# Mutating an antibody Fv against a Streptomyces flavin reductase family protein

Target, a flavin reductase family protein from Streptomyces: MNTLISETVSTPAEVFAEAMSSLVSGVAAVTARTASGDPCGLLVSSICSYSAAPPSVLVAVDRSARSYDALLRAPEFGVHLLGADQQELARVFASRSDDKFGGRRWEWDGAVPRLAGSLVYLRCATSRIVEHGDHAVLIGEVASCGTAPGEPLVYFRRALDWRLDVG

Starting Fv: VH: QVQLKESGPGLVAPSQSLSITCTVSGFSLTDYDVHWVRQPPGKGLEWLGVIYGEGSKDYNSALMSRVSISKDNSKSQVFLKMKSLQTDDTAMYYCAREIYDFGYHGYGMDYWGQGTSVTVSS VL: QAVVTQESALTTSPGETVTLTCRSSTGAVTIINGANWVQEKPDHLFTGLIGGTLFRIPGVPARFSGSLIGDKAALTITGAQTEDEAIYFCALLYNDEWVFGGGTKLTVL

Predicted structure:
Amino acid sequence: MNTLISETVSTPAEVFAEAMSSLVSGVAAVTARTASGDPCGLLVSSICSYSAAPPSVLVAVDRSARSYDALLRAPEFGVHLLGADQQELARVFASRSDDKFGGRRWEWDGAVPRLAGSLVYLRCATSRIVEHGDHAVLIGEVASCGTAPGEPLVYFRRALDWRLDVG
Amino acid sequence: QVQLKESGPGLVAPSQSLSITCTVSGFSLTDYDVHWVRQPPGKGLEWLGVIYGEGSKDYNSALMSRVSISKDNSKSQVFLKMKSLQTDDTAMYYCAREIYDFGYHGYGMDYWGQGTSVTVSS
Amino acid sequence: QAVVTQESALTTSPGETVTLTCRSSTGAVTIINGANWVQEKPDHLFTGLIGGTLFRIPGVPARFSGSLIGDKAALTITGAQTEDEAIYFCALLYNDEWVFGGGTKLTVL
Repeated sequence: MNTLISETVSTPAEVFAEAMSSLVSGVAAVTARTASGDPCGLLVSSICSYSAAPPSVLVAVDRSARSYDALLRAPEFGVHLLGADQQELARVFASRSDDKFGGRRWEWDGAVPRLAGSLVYLRCATSRIVEHGDHAVLIGEVASCGTAPGEPLVYFRRALDWRLDVG
Repeated sequence: QVQLKESGPGLVAPSQSLSITCTVSGFSLTDYDVHWVRQPPGKGLEWLGVIYGEGSKDYNSALMSRVSISKDNSKSQVFLKMKSLQTDDTAMYYCAREIYDFGYHGYGMDYWGQGTSVTVSS
Repeated sequence: QAVVTQESALTTSPGETVTLTCRSSTGAVTIINGANWVQEKPDHLFTGLIGGTLFRIPGVPARFSGSLIGDKAALTITGAQTEDEAIYFCALLYNDEWVFGGGTKLTVL
């Protein structure tokens, strides 16, 4: 009789997601205008400074997101690096909510919805789209940026409630 | 600890309206989405709708003319209202919380209430 | 109108691996459908197991895993236990509406 207990084996996707949860990152809201003229957006942790000449960023956007098609079709998008006190905004932008802009301050910056209160706002013109797997990468050339003081919203180990401590 | 608890009328006459309250604890309704699901006797689950943390809603399109979801964030309560009840609206009614996982970019209904039984009978 | 189909019943034994499937009438199940798996135990006790097709909900035992297998979403129980005897529902997202399958009754003998 075999008394050994079989070990549970995690799938490749589970191993990958667990490993990548240890990649500390900032959190960004990505915004655009839909074909019908409404604001839309989603939350990412996949924001990366890409190029300095010309100033460029990339973001990876989830194909399952309600805003995916609008983000790929719009000629421009906004990137908002979120502050530590914007957890509620982050949760709404991560959700499948039908109205992510009601009840908060925002304005049109030309064709781009600009959210108030972020540490950094980038207005981007879409330069390249690369579709692969369950995401598409948008590369955006930065037309303008704004900054504000504050501490960042931090993603680490599947949580958003971290606070930086400079000791 | 996260908890959801449904409270409803138990017995409702046909053609009348139903109100069920889901009282939550251990989390804020501004931070999480709450779903309503029902299970008729001896049958599977039917999704009724969701209210998002910011207050917008999505409904089962087959039922949307009769179903309304609302909430009171300060009381930690979510409300299901359903009008023009028929006997086939007899079911267990549940509320469930939804979470988002950033690593998988996916949603899960993690915590469910115990359910409340509603019987529609004359 | 989308229909979600599951096996009506499956039987397994303690220690065995069993896979439950979730099929969509509209075509192949993909990550866009965000498959959810929910366990119902006696007295209408519901617990979420898997979200977003792959994401094991915190606190769920590691023997439960979600995947895509061919055109279907799948729930795999690796090393089934007697307490896993339950009804398992999947739900798929279509145009912001959730549709549940009929449920699979899993018997562990």

The starting site included the target's A13–A17 helix, the L43–V44 strand, the R91–D98 stretch and loops bearing R66, Y155 and R158. Binder residues are marked HC (heavy chain) or LC (light chain), numbered sequentially along each chain; unmarked residues are the target's. All structures and binding outcomes here were computed, not measured.

## 1. HC D101E

HC D101, in CDR-H3, formed a salt bridge with R158. With glutamate engineered in, the binder was predicted to be a looser partner. It only grazed R158, and the HC D31–R91 salt bridge and HC G103's backbone hydrogen bond to Y155 disappeared. The extra methylene probably misplaced the charge. The starting design stayed.

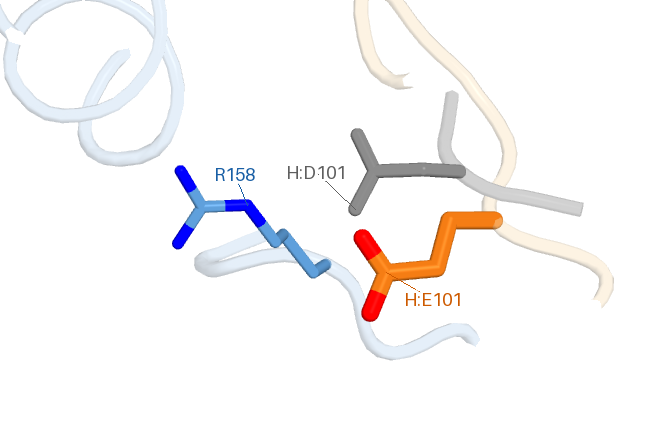
HC D101E beside target R158, with the old side chain gray, the new one orange and target residues blue. Here and below, any dashes link polar atoms that lie close in one sampled model; the text counts only contacts that most of the models share.

## 2. HC E54N

HC E54, in CDR-H2, lay against V92 and S97 and hydrogen-bonded to S97. The prediction for asparagine was a probable improvement. It kept the V92 contact and S97 bond and added a bond to the D99 backbone, although HC S56 lost its bond to the D98 backbone. A neutral amide plausibly suited this acidic loop better than a carboxylate. The mutation was carried forward.

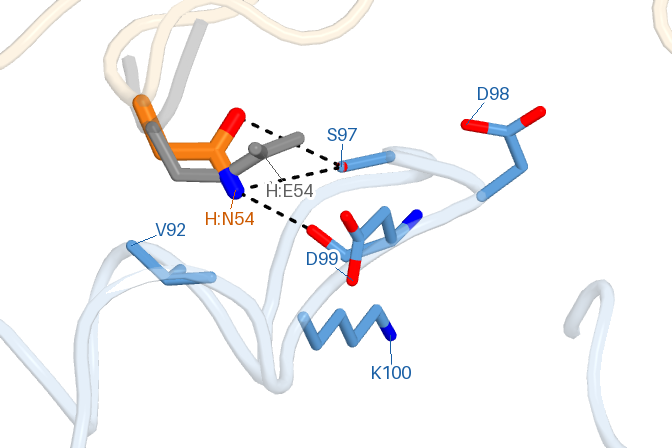
HC E54N with target V92 and S97–K100.

## 3. LC L54T

LC L54, in CDR-L2, rested on A13. With threonine there, the complex was expected to form less readily. Threonine merely brushed E14, and LC R56 lost its backbone hydrogen bond to E14. New contacts, HC Y104 with E14 and HC H105 with H135, apparently did not make up for the lost nonpolar cover on A13. Leucine stayed.

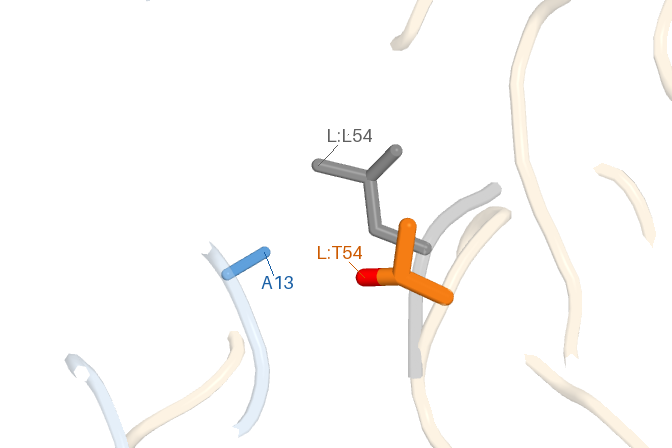
LC L54T beside target A13.

## 4. LC I32V + LC D96Y

LC I32, in CDR-L1, touched R63, while LC D96, in CDR-L3, formed salt bridges with R66 and R96. With both mutations, the binder's modelled hold tightened. Valine touched R63 and S64, tyrosine lay against R66, and HC E98 gained a salt bridge to R96, perhaps replacing the lost charge pairing. Neither mutation could be credited separately, and both were kept.

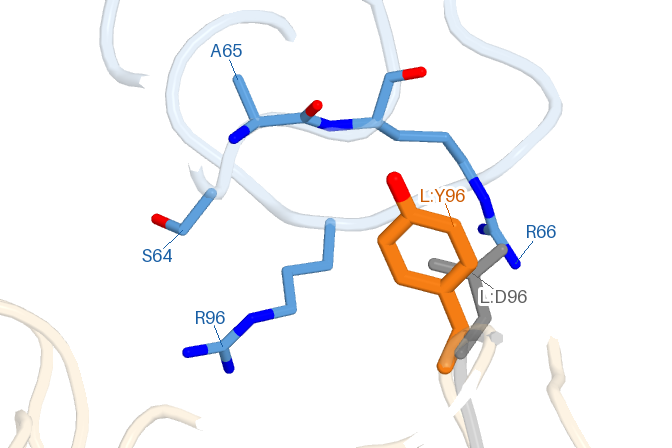
LC D96Y with target S64, A65, R66 and R96.

## 5. HC G53L + LC G34L

Neither glycine, in CDR-H2 and CDR-L1 respectively, had a steady target contact. The pair made predicted binding stronger. HC L53 settled against R91 and V92, LC L34 against S64 and R96, and LC F55 gained contact with E14. The leucines probably filled empty space, though their separate contributions were unknown. This became the best design so far.

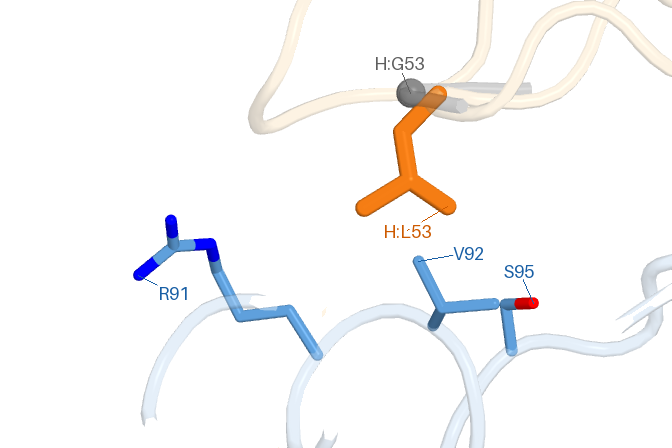
HC G53L with target R91, V92 and S95.

## 6. HC G103R + LC Y94H

HC G103, in CDR-H3, only skimmed Y155, and LC Y94, in CDR-L3, made no lasting contact. The mutations left predicted affinity about the same. Arginine hydrogen-bonded to S45 and the M20 backbone and lay against Y155, while histidine found no steady partner. The added contacts brought no evident benefit, and neither mutation was kept.

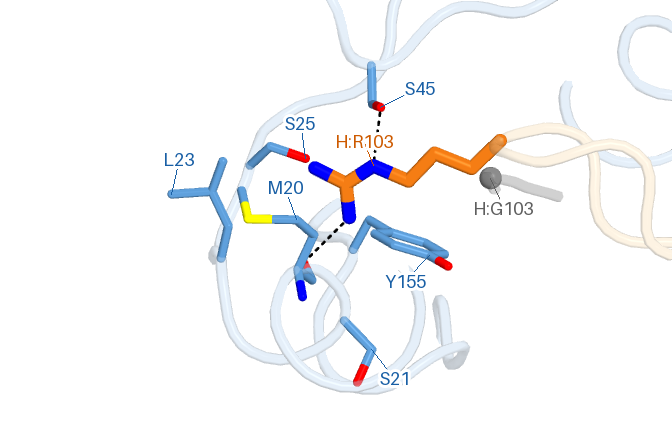
HC G103R with target M20, S45 and Y155.

## 7. HC D31E + HC D101E

HC D31, in CDR-H1, formed a salt bridge with R91, as HC D101 did with R158. With both lengthened, the binder was predicted to be a far looser partner. No reliable binding arrangement emerged, so new contacts could not be read, and this variant alone could not show which mutation was responsible. Both were dropped.

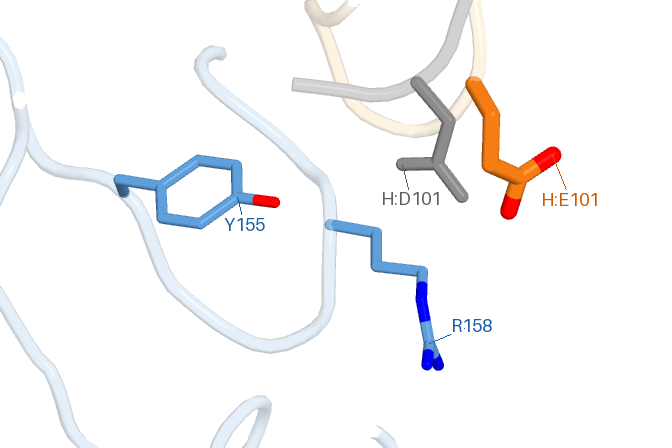
HC D101E, overlaid on the earlier design's pose, with target Y155 and R158.

## 8. HC G103R

HC G103, at the edge of Y155, was now mutated alone. The computed result was a probable wash. Arginine again reached S45, Y155 and the M20 backbone, and HC H105 gained packing and a hydrogen bond with D62. The cost of burying a flexible, charged side chain may have cancelled these gains. Glycine stayed.

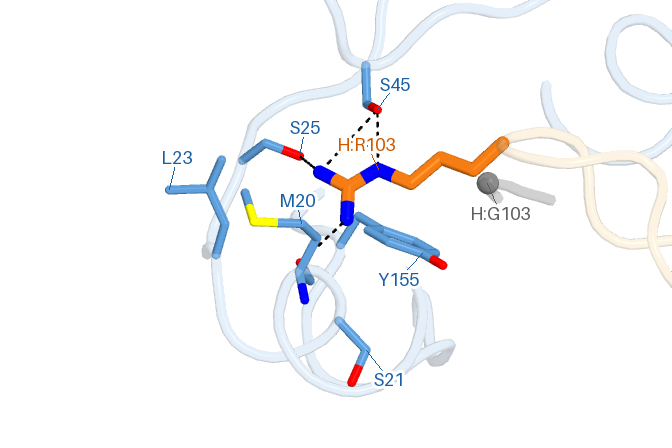
HC G103R with target M20, S21, S45 and Y155.

## 9. HC D31E

HC D31, the salt-bridge partner of R91, was lengthened by itself. The complex was expected to form about as readily. Glutamate kept the bridge and packed against R91, while HC F102 gained contact with V27. The flexible arginine could apparently accommodate either acid. The mutation was not kept.

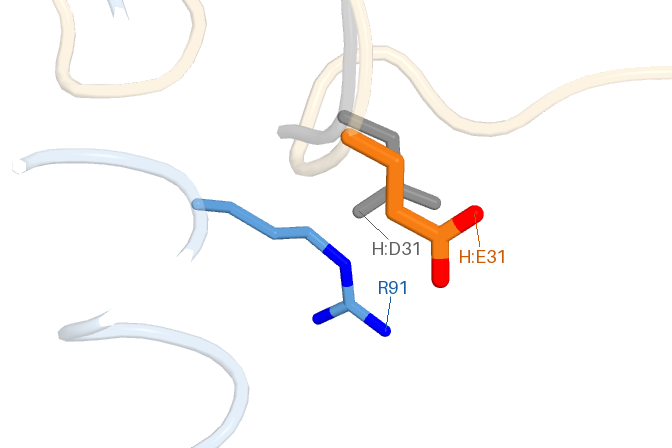
HC D31E beside target R91.

## 10. HC N54T + HC S56Y

HC N54 touched V92 and hydrogen-bonded to S97 and the D99 backbone; HC S56, also in CDR-H2, bonded to S97. With these mutations, the predicted hold loosened. Threonine kept its S97 bond but lacked the one to D99, and tyrosine lay along S97–D99 without serine's bond. Packing seemed a poor substitute for hydrogen bonds here. The pair was discarded.

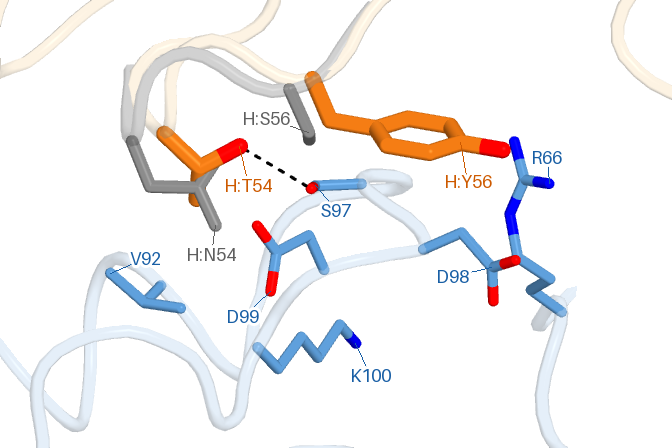
HC N54T + HC S56Y with target V92 and S97–K100.

## 11. HC Y107R + LC Y96I

HC Y107, in CDR-H3, hydrogen-bonded to the A94 backbone and leaned on R96; LC Y96 leaned on R66. The pair made predicted binding essentially no different. Both replacements reproduced those contacts, which may explain the tolerance. The LC N95 backbone gained a hydrogen bond to R96, while LC L34 lost touch with that arginine. Both tyrosines stayed.

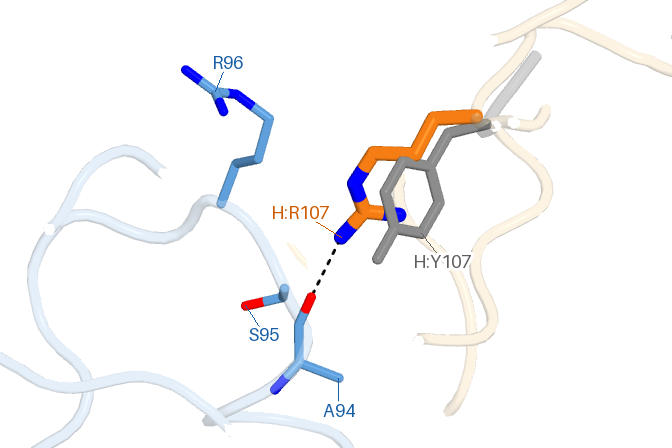
HC Y107R with target A94, S95 and R96.

## 12. HC D101E

HC D101, still paired with R158, was mutated alone in the best design so far. The mutation severely compromised predicted affinity, and no dependable pose was found. It was therefore enough to account for variant 7 and, together with variant 1, suggested that this position needed aspartate's shorter reach. Aspartate stayed.

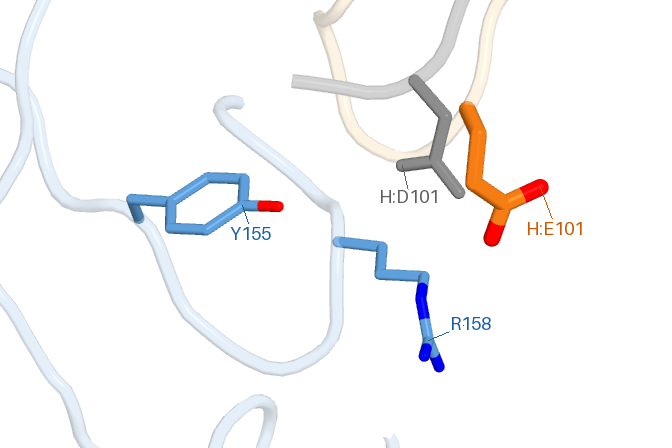
HC D101E, superimposed on the earlier design's pose, with target Y155 and R158.

## 13. LC R56L

LC R56, in CDR-L2, hydrogen-bonded to S10 and held E14 through packing, a salt bridge and a backbone hydrogen bond. With leucine engineered in, the binder was predicted to be a looser partner. Leucine made no stable contact, and LC F55 left A13 and E14, although LC I31 gained contact with R63. Arginine had probably anchored the loop to this helix, and it was retained.

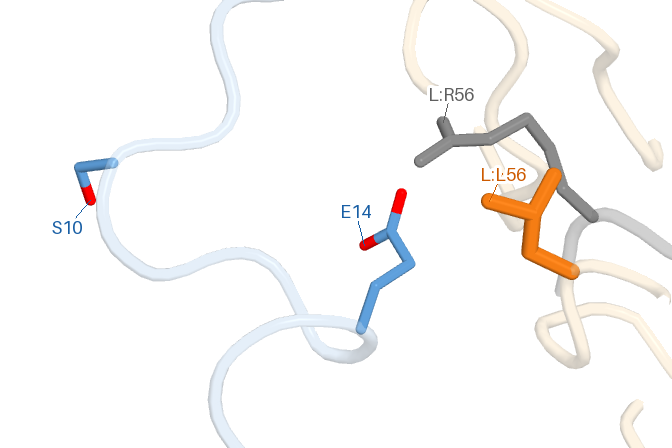
LC R56L with target S10 and E14.

## 14. HC D58W + LC Y96W

HC D58, in CDR-H2, formed a salt bridge with R66, which LC Y96 also touched. The pair was a probable wash by prediction. HC W58 covered R66 and D98, LC W96 touched A65, R66 and R96, and HC S56 gained a hydrogen bond to D98. Broader packing may have just offset the lost salt bridge. Neither mutation was carried forward.

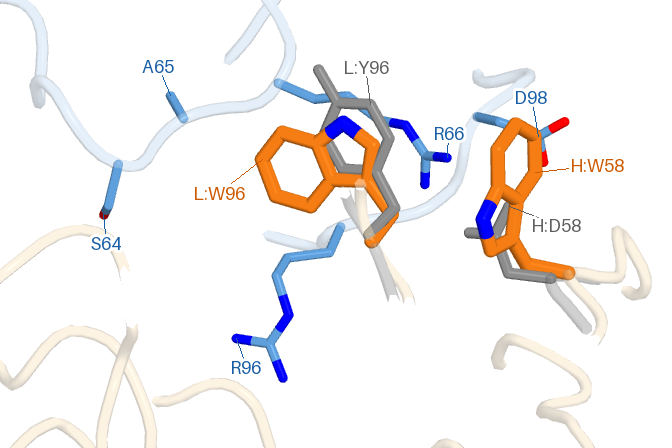
HC D58W + LC Y96W with target A65, R66, R96 and D98.

## 15. LC L54S

LC L54 still sat against A13. With serine there, the complex was expected to form less readily. Serine hardly reached A13, LC F55 lost A13 and E14, and LC R56 lost its backbone bond to E14. Like threonine, serine was probably too small and polar to seat the loop. Leucine stayed.

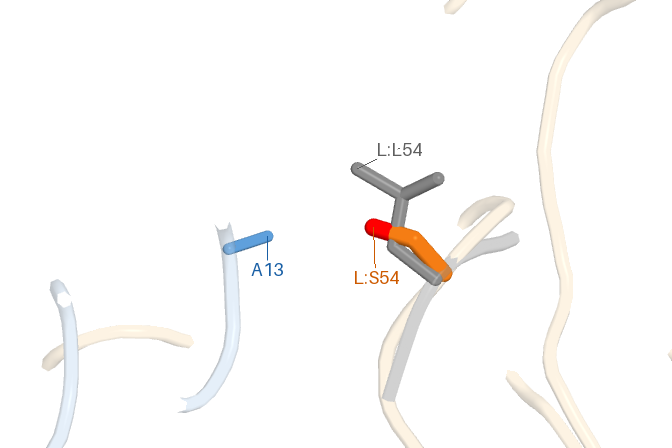
LC L54S beside target A13.

## 16. HC N54Q + HC S56Q

HC N54 contacted V92, S97 and the D99 backbone, and HC S56 hydrogen-bonded to S97. With both changed to glutamine, the modelled hold loosened. HC Q54 preserved asparagine's contacts, whereas HC Q56 touched D99 and lacked the S97 bond. That loss, shared with variant 10, implicated the serine replacement, though it was never tested alone. The pair was dropped.

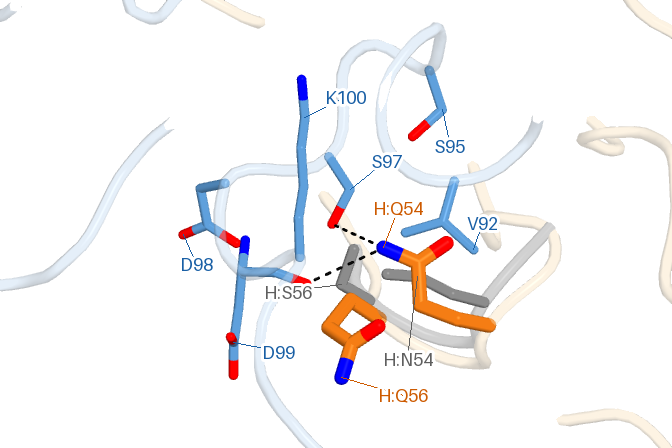
HC N54Q + HC S56Q with target V92 and S97–K100.

## The resulting design

The best design overall was variant 5, carrying HC G53L + HC E54N and LC I32V + LC G34L + LC D96Y. It was predicted to bind far better than the starting Fv, with a confidently modelled interface.

Final Fv: VH: QVQLKESGPGLVAPSQSLSITCTVSGFSLTDYDVHWVRQPPGKGLEWLGVIYLNGSKDYNSALMSRVSISKDNSKSQVFLKMKSLQTDDTAMYYCAREIYDFGYHGYGMDYWGQGTSVTVSS VL: QAVVTQESALTTSPGETVTLTCRSSTGAVTIVNLANWVQEKPDHLFTGLIGGTLFRIPGVPARFSGSLIGDKAALTITGAQTEDEAIYFCALLYNYEWVFGGGTKLTVL

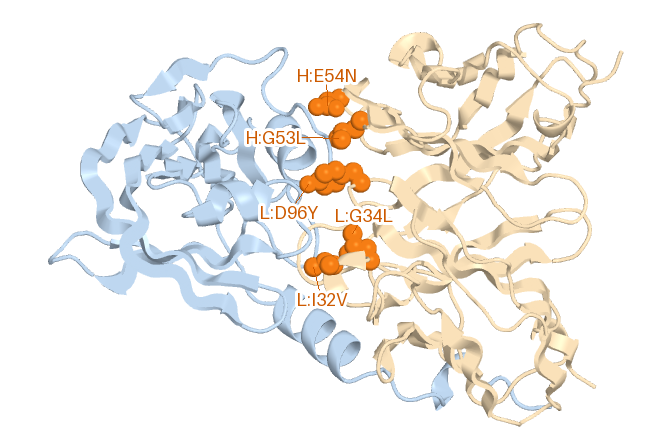
The whole final complex, with the target pale blue, the binder pale orange and side chains that differ from the start as orange spheres.

## What this target wants from a binder

The predictions favored aspartate at HC 101 against R158, arginine at LC 56 against E14, and leucine at LC 54 against A13. Along S97–D99, they favored compact, neutral hydrogen-bonding residues, HC N54 and HC S56. Leucines at HC 53 and LC 34 were favored as a pair, as was LC V32 with LC Y96. HC F102 lay against L43–S45 and Y155 but was never varied.

Either acid served at HC 31, and LC 96 accepted different bulky side chains in paired mutations. Extra contacts from HC 103 brought no predicted gain. The predictions argued against lengthening HC D101, making LC 54 small and polar, replacing LC R56 with a nonpolar residue, or swapping HC N54 and HC S56 together in ways that cost hydrogen bonds to the target's loop.